The starting design was a 64-residue minibinder, modelled with its second and third helices lying against the helices of its target, an ESAT-6-like protein from Nocardiaceae.

Target sequence: MASYRVDTDQILALVAKARLIGQQIEQRIADVEHEVADLHIEWQGSAAEAHRAKHDTWQREMQDMKSALADLETAARAARARYLANVEHNKGMWP

Starting binder sequence: MSEALRRIAAKFRAVKETGDLSALTDVIREVTRELDDGGDDPDEVFEFLKDALDFLYEYQVNNS

Co-folded model of the target and the binder:
Amino acid sequence: MASYRVDTDQILALVAKARLIGQQIEQRIADVEHEVADLHIEWQGSAAEAHRAKHDTWQREMQDMKSALADLETAARAARARYLANVEHNKGMWP
Amino acid sequence: MSEALRRIAAKFRAVKETGDLSALTDVIREVTRELDDGGDDPDEVFEFLKDALDFLYEYQVNNS
């Protein structure tokens, strides 16, 4: 059996932190989208194309991180459910 | 520590030196896979995840 230091409440705290970071990433994407939209009309030519490419790369990286955090939340909740099921089983036999 | 988690830990150490968020995304995905597979010591996996998320949180704060 692994160390008893695994605490299902600590797993919930990890999930909450991943969710908070994901929300912060979403807000930052939205903020940058507004800034790009404001500048978009005034930028023409190769400079605008380079800025758009840099923005697209950045946005893709941020969406990818947000997706990875969402997957982490799902896996951590599943792991917590498994640990809780093991605790209930052990209580049914003896402490 | 499993060979898989050892390899992931080496990648995370490199990310801490470079600040490469794309590589950090890969680290998070690989550790998430280890949670699903259940082959590693859960305490080690969750401690690693906590460290990775603390790093990401601090990076977002310092580079916002």

All structures were predicted, and the effect of each mutation was judged from the computed interface rather than measured.

Along the binder's second helix, Leu24, Thr25, Ile28, Thr32 and Leu35 covered a largely nonpolar strip running from target Met65 to Ala76. On the third helix, Phe46, Leu49, Leu53, Leu56 and Tyr57 met a surface that included target Ile11, Leu14 and Ile21. Salt bridges joined binder Glu47 and Asp54 to target Arg5 and Lys17, respectively. Each round mutated the best design so far, called the reference, and mutations were carried forward only if the variant improved on it.

In the first round, binder Thr25 was mutated to Leu, and the variant was predicted to be a far worse binder than the reference. The threonine, on the second helix, had rested against target Asp64 and Met65. With leucine, the binder could not be placed reliably, so any clash from the larger side chain remained conjecture.

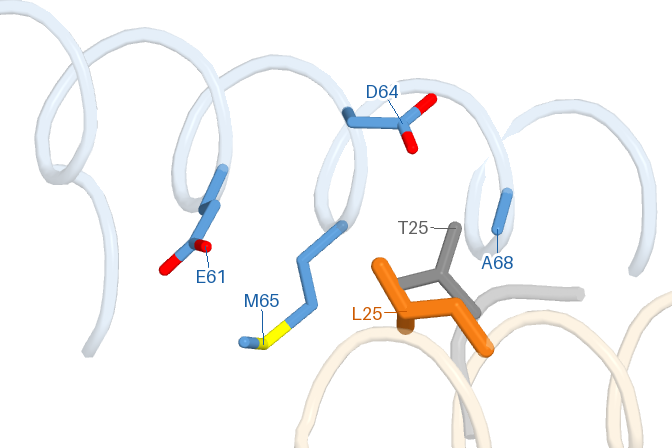
Binder Thr25 to Leu, with the old side chain in gray, the new one in orange, and target Glu61, Asp64, Met65 and Ala68 in blue. In every panel, a dashed line is a polar contact in that particular model; only those that persist from model to model count as bonds in the text.

With Asp36 mutated to Phe, the binder was expected to bind about as strongly as the reference. The aspartate, on the second helix, had only grazed target Ala75. The ring settled against that residue, but the backbone hydrogen bond from binder Leu35 to target Arg82 disappeared, and the two changes may have offset each other.

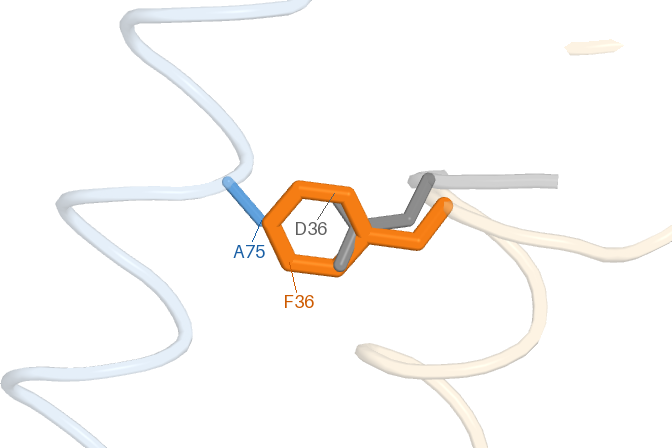
Binder Asp36 to Phe, beside target Ala75.

Mutating binder Ser64 to Val appeared to have little effect on predicted binding. This terminal loop residue went from brushing target Arg28 to lying against it. Chain ends tend to be mobile, which may explain why the closer contact counted for so little.

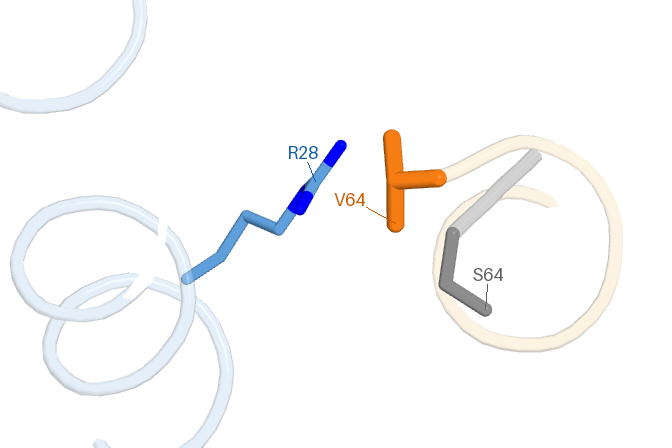
Binder Ser64 to Val, beside target Arg28.

The binder with Thr25 changed to Met was predicted to bind far less avidly than the reference. The threonine's contacts with target Asp64 and Met65 gave way to an uncertain binding mode. Methionine's flexibility did not make it an acceptable replacement, suggesting that the site needed a short side chain, a hydroxyl group or both.

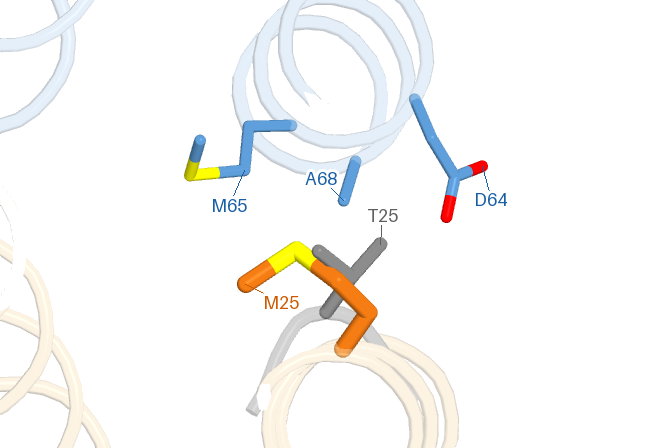
Binder Thr25 to Met, with target Asp64, Met65 and Ala68.

When binder Thr25 was mutated to Phe, computed affinity fell far below that of the reference. Again, no dependable model of the complex emerged. A rigid aromatic ring was presumably hard to fit where threonine had met target Asp64 and Met65.

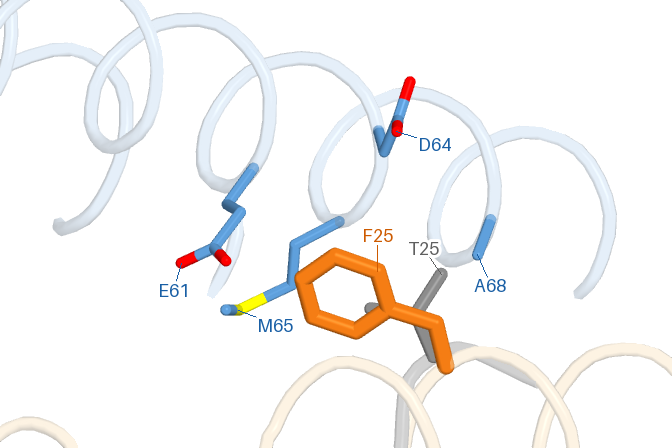
Binder Thr25 to Phe, with target Glu61, Asp64, Met65 and Ala68.

The next round changed binder Gln60 to Asn, and the variant was modelled as about as good a binder as the reference. From the third helix, glutamine had lightly touched target Ile25 and Met62, while the shorter amide skimmed Ile21, Gln24 and Ile25. One marginal set of contacts had apparently replaced another.

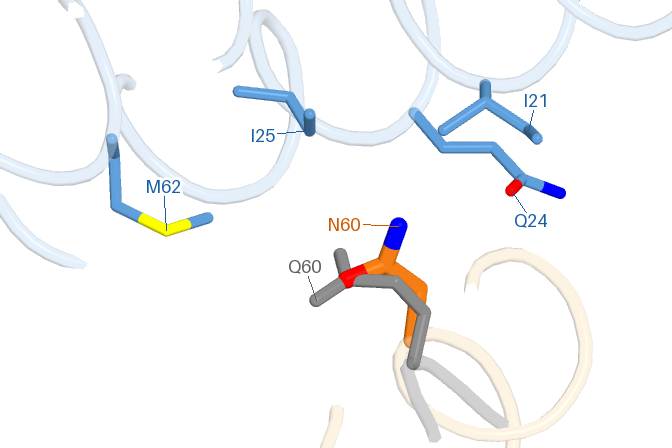
Binder Gln60 to Asn, near target Ile21, Gln24, Ile25 and Met62.

Carrying Arg29 to His, the binder was expected to be weaker than the reference. The arginine, on the second helix, had lain against target Ala68 and donated a hydrogen bond to the backbone of target Asp64. Histidine kept the Ala68 contact but lost the bond, probably for lack of reach, which offered a plausible reason for the decline.

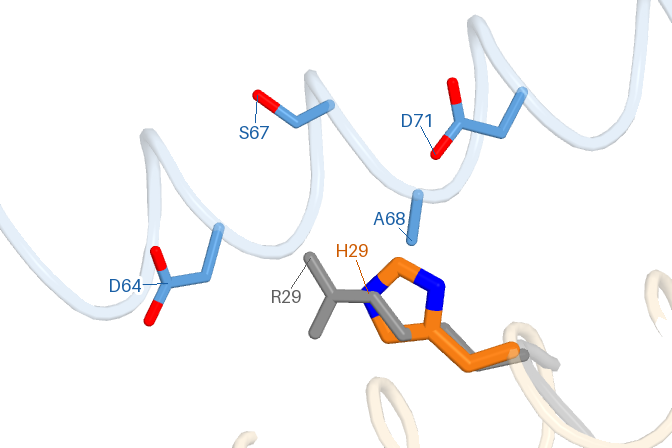
Binder Arg29 to His, with target Asp64, Ser67, Ala68 and Asp71.

Together, the binder mutations Leu24 to Phe and Leu53 to Arg appeared to impair predicted binding severely. Leu24 had contacted target Met65, while Leu53 had nestled among target Lys17, Ala18, Ile21 and Leu72. The variant had no trustworthy placement. Burying a positive charge among nonpolar groups and beside a lysine was likely to be costly, although its effect could not be separated from that of the ring at position 24.

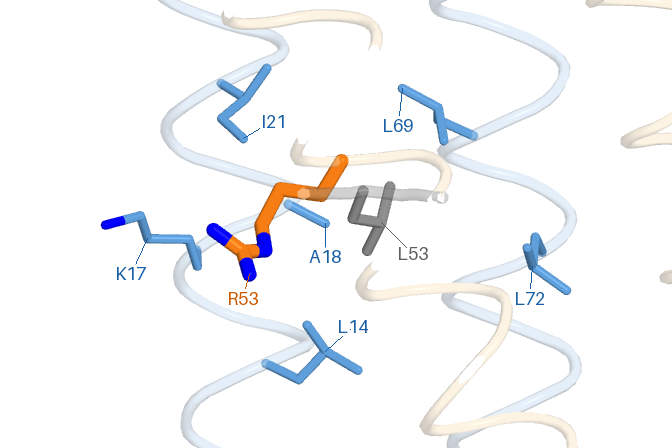
Binder Leu53 to Arg, among target Leu14, Lys17, Ala18, Ile21, Leu69 and Leu72.

The binder with Leu21 to Met and Leu53 to Phe was expected to bind much less avidly than the reference. On the second helix, Leu21 had scarcely reached target Met62 and Met65, whereas methionine rested on Met62. Phe53 kept the leucine's partners and added target Leu14 and Leu69. These fuller contacts did not explain the result. The ring may have crowded its site, but neither mutation was tested alone.

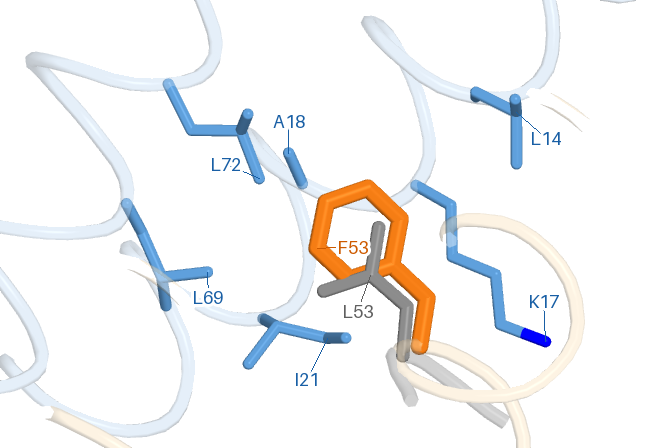
Binder Leu53 to Phe, among target Leu14, Lys17, Ala18, Ile21, Leu69 and Leu72.

With binder Leu24 and Ile28 both mutated to Val, computed affinity decreased relative to the reference. Val24 still met target Met65, while Val28 kept target Ala68 and Leu72 but exchanged Met65 for Leu69. Elsewhere, binder Leu21 gained target Glu61, but binder Asp43, Leu53 and Leu56 lost their packing against target Val6, Leu72 and Ile21, respectively. Shortening side chains on the second helix thus seemed to loosen the fit of the third.

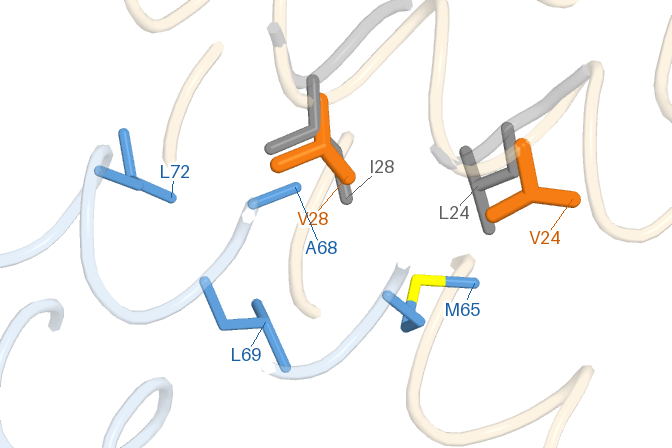
Binder Leu24 to Val and Ile28 to Val, with target Met65, Ala68, Leu69 and Leu72.

The variant combining binder Thr32 to Glu with Leu53 to Tyr was predicted to be a far worse binder than the reference. Both original residues had touched target Leu72, from different helices, and the new complex was too uncertain to interpret. A carboxylate or a bulky phenol could each have been unwelcome on this nonpolar patch.

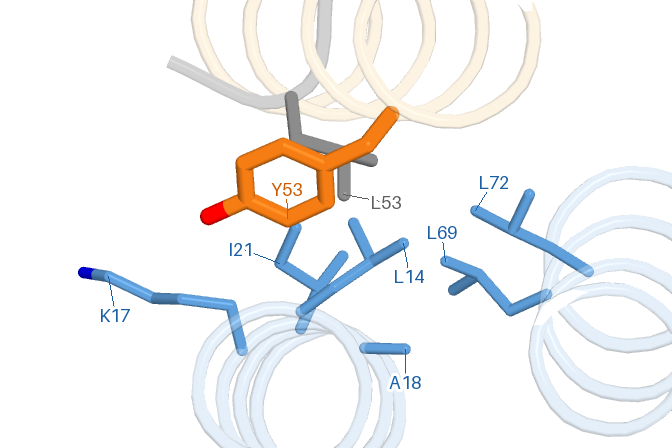
Binder Leu53 to Tyr, among target Leu14, Lys17, Ala18, Ile21, Leu69 and Leu72.

Carrying Asp41 to Val, the binder was expected to be far weaker than the reference. The aspartate sat in the loop before the third helix and made only glancing contact with target Ser3, too little to explain why the variant lacked a reliable binding mode. Aspartate often caps the start of a helix, which valine's side chain cannot do, so the damage may have been to the binder's own structure.

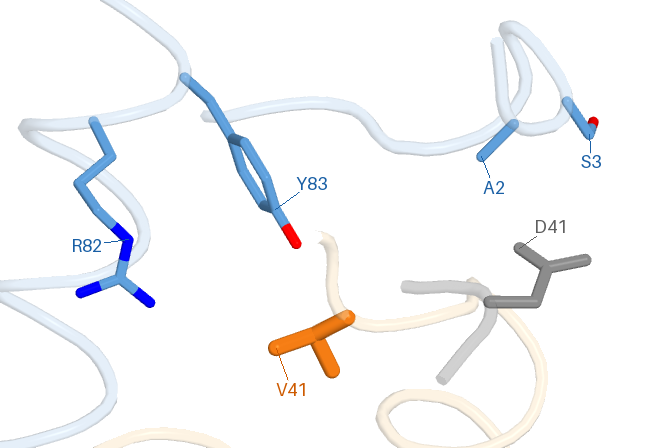
Binder Asp41 to Val, with the variant laid onto the reference pose near target Ala2, Ser3, Arg82 and Tyr83.

Mutating binder Thr25 to Ile appeared to impair modelled binding greatly. Isoleucine still lay against target Asp64 and Met65, and binder Ser22 gained a hydrogen bond to target Glu61, so the contacts gave no clear cause. Because isoleucine shares threonine's β-branching, that feature alone seemed insufficient. Like leucine, methionine and phenylalanine, it added bulk and removed the hydroxyl.

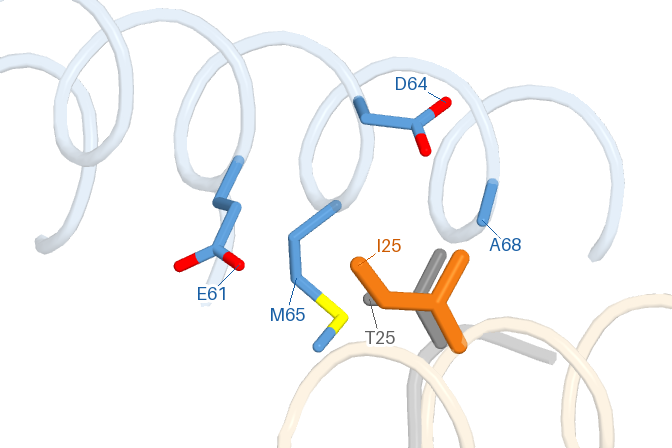
Binder Thr25 to Ile, with target Glu61, Asp64, Met65 and Ala68.

The binder with Asp36 changed to Arg was predicted to bind more avidly than the reference, and it became the new reference. Aspartate had grazed target Ala75, and arginine only brushed Ala75 and Arg82, so direct contacts did not account for the gain. Arginine's greater helix propensity or its positive charge may have helped. Simply removing the acid seemed insufficient, since phenylalanine had made little difference.

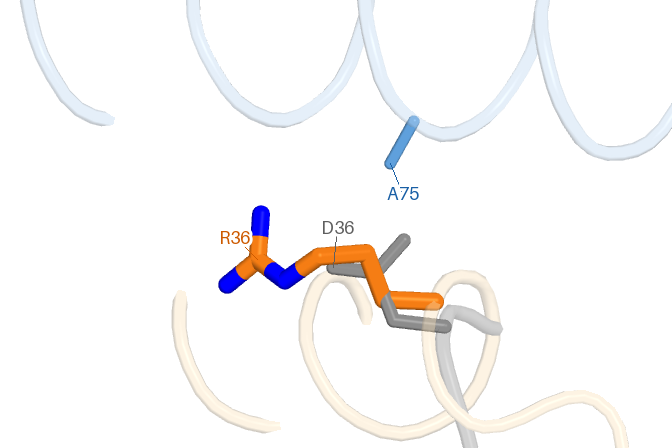
Binder Asp36 to Arg, beside target Ala75.

When binder Leu21 was then mutated to Phe, computed affinity rose above that of the reference, and the mutation was kept alongside Arg36. In the Arg36 design, Leu21 had rested on target Met62 and Met65. The ring held both and extended to target Glu61, while binder Ile28 regained the contact with Met65 seen in the starting design. Aromatic rings pair well with methionine, and the broader side chain probably covered this patch more fully. The earlier methionine at position 21 offered no clean comparison, having been coupled to a mutation of Leu53.

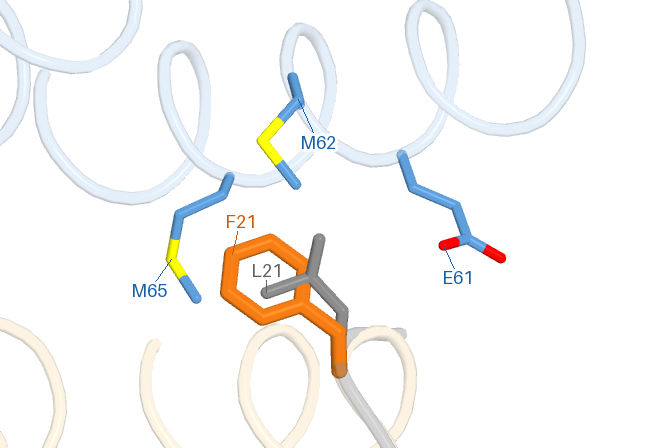
Binder Leu21 to Phe, with target Glu61, Met62 and Met65.

The variant with binder Pro42 to Leu and Phe46 to Val was predicted to be a better binder than the reference, and both mutations were carried forward. At the start of the third helix, Leu42 kept the proline's contact with target Tyr83 and added Val6. Phe46 had by then lain against target Val6, Ile11 and Leu14, whereas valine met Gln10 and Ile11. Binder Asp43 lost its hydrogen bond to the backbone of target Val6. Redistributing nonpolar bulk may have improved the fit enough to outweigh that loss, though neither mutation could be credited separately.

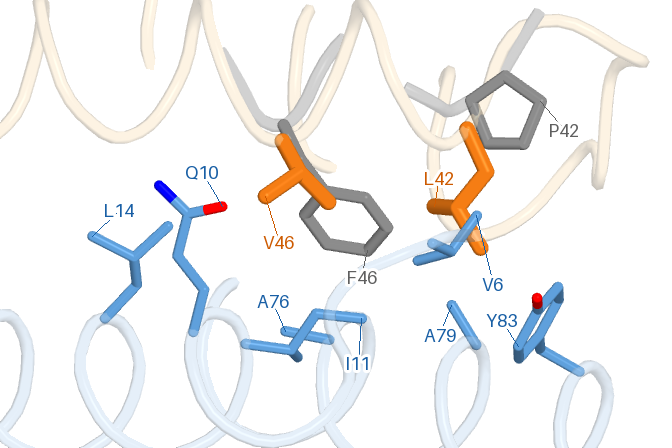
Binder Pro42 to Leu and Phe46 to Val, with target residues including Val6, Gln10, Ile11, Leu14 and Tyr83.

The binder mutations Asp43 to Ala and Val61 to Glu appeared to leave predicted binding essentially unchanged, and they were not retained. Asp43 had leaned on target Tyr4, while alanine only skimmed Val6. At the other end of the third helix, Val61 had lacked a consistent partner, and glutamate just reached target Gln24. Both positions seemed peripheral, although opposing effects could not be excluded.

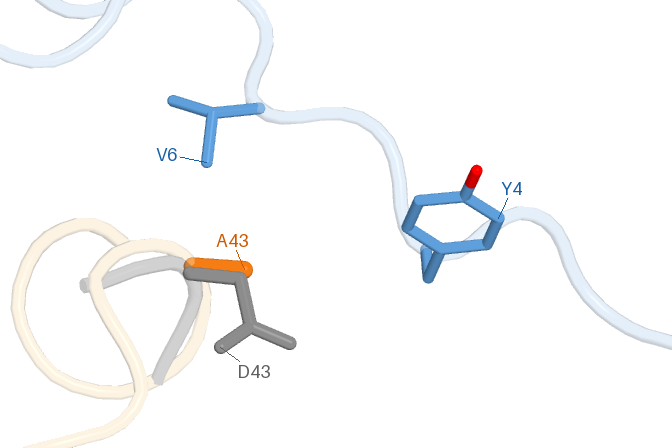
Binder Asp43 to Ala, near target Tyr4 and Val6.

The best design overall therefore combined Leu21 to Phe, Asp36 to Arg, Pro42 to Leu and Phe46 to Val. It was predicted to bind far better than the starting design, and its interface was modelled with confidence.

Final binder sequence: MSEALRRIAAKFRAVKETGDFSALTDVIREVTRELRDGGDDLDEVVEFLKDALDFLYEYQVNNS

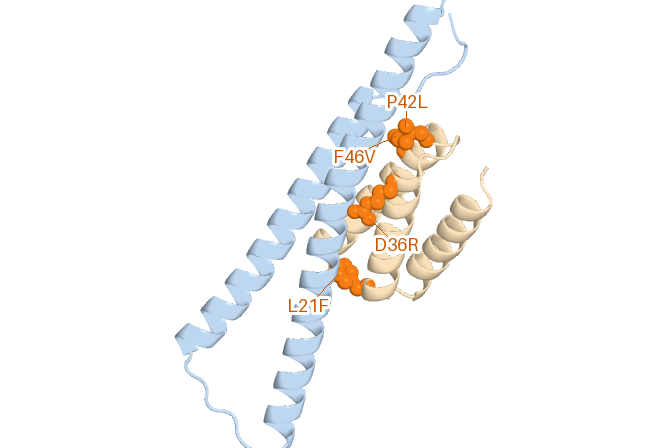
The whole final complex, with the target in pale blue, the binder in pale orange and the side chains that differ from the start as orange spheres.

Taken together, the predictions favored a closely fitted, mostly nonpolar face built from two binder helices. On the second helix, this meant an aromatic ring at position 21 over target Met62 and Met65, with Leu24, Ile28, Thr32 and Leu35 continuing along the target to Ala79. Threonine was preferred at position 25 over every larger nonpolar residue tried. On the third helix, the models favored Leu42 paired with Val46 near target Val6, Ile11 and Tyr83, and retained leucines at 49, 53 and 56 against the surface formed by target Leu14, Ile21, Leu69 and Leu72. Binder Tyr57 and the salt bridge from binder Asp54 to target Lys17 persisted but were never tested. At the margins, arginine was favored at position 36, while the changes tried at 43, 60, 61 and 64 were tolerated.

The predictions disfavored shortening binder Leu24 and Ile28 together, placing valine at loop position 41, and replacing Arg29 with histidine, although Arg29 was not among the final design's main contacts. Every variant with a charged or aromatic residue at position 53 was also predicted to bind far worse, with the caveat that each carried a second mutation. Added hydrophobic bulk was thus favored only in particular places, most clearly at binder position 21, and was best avoided at position 25 and probably at 53.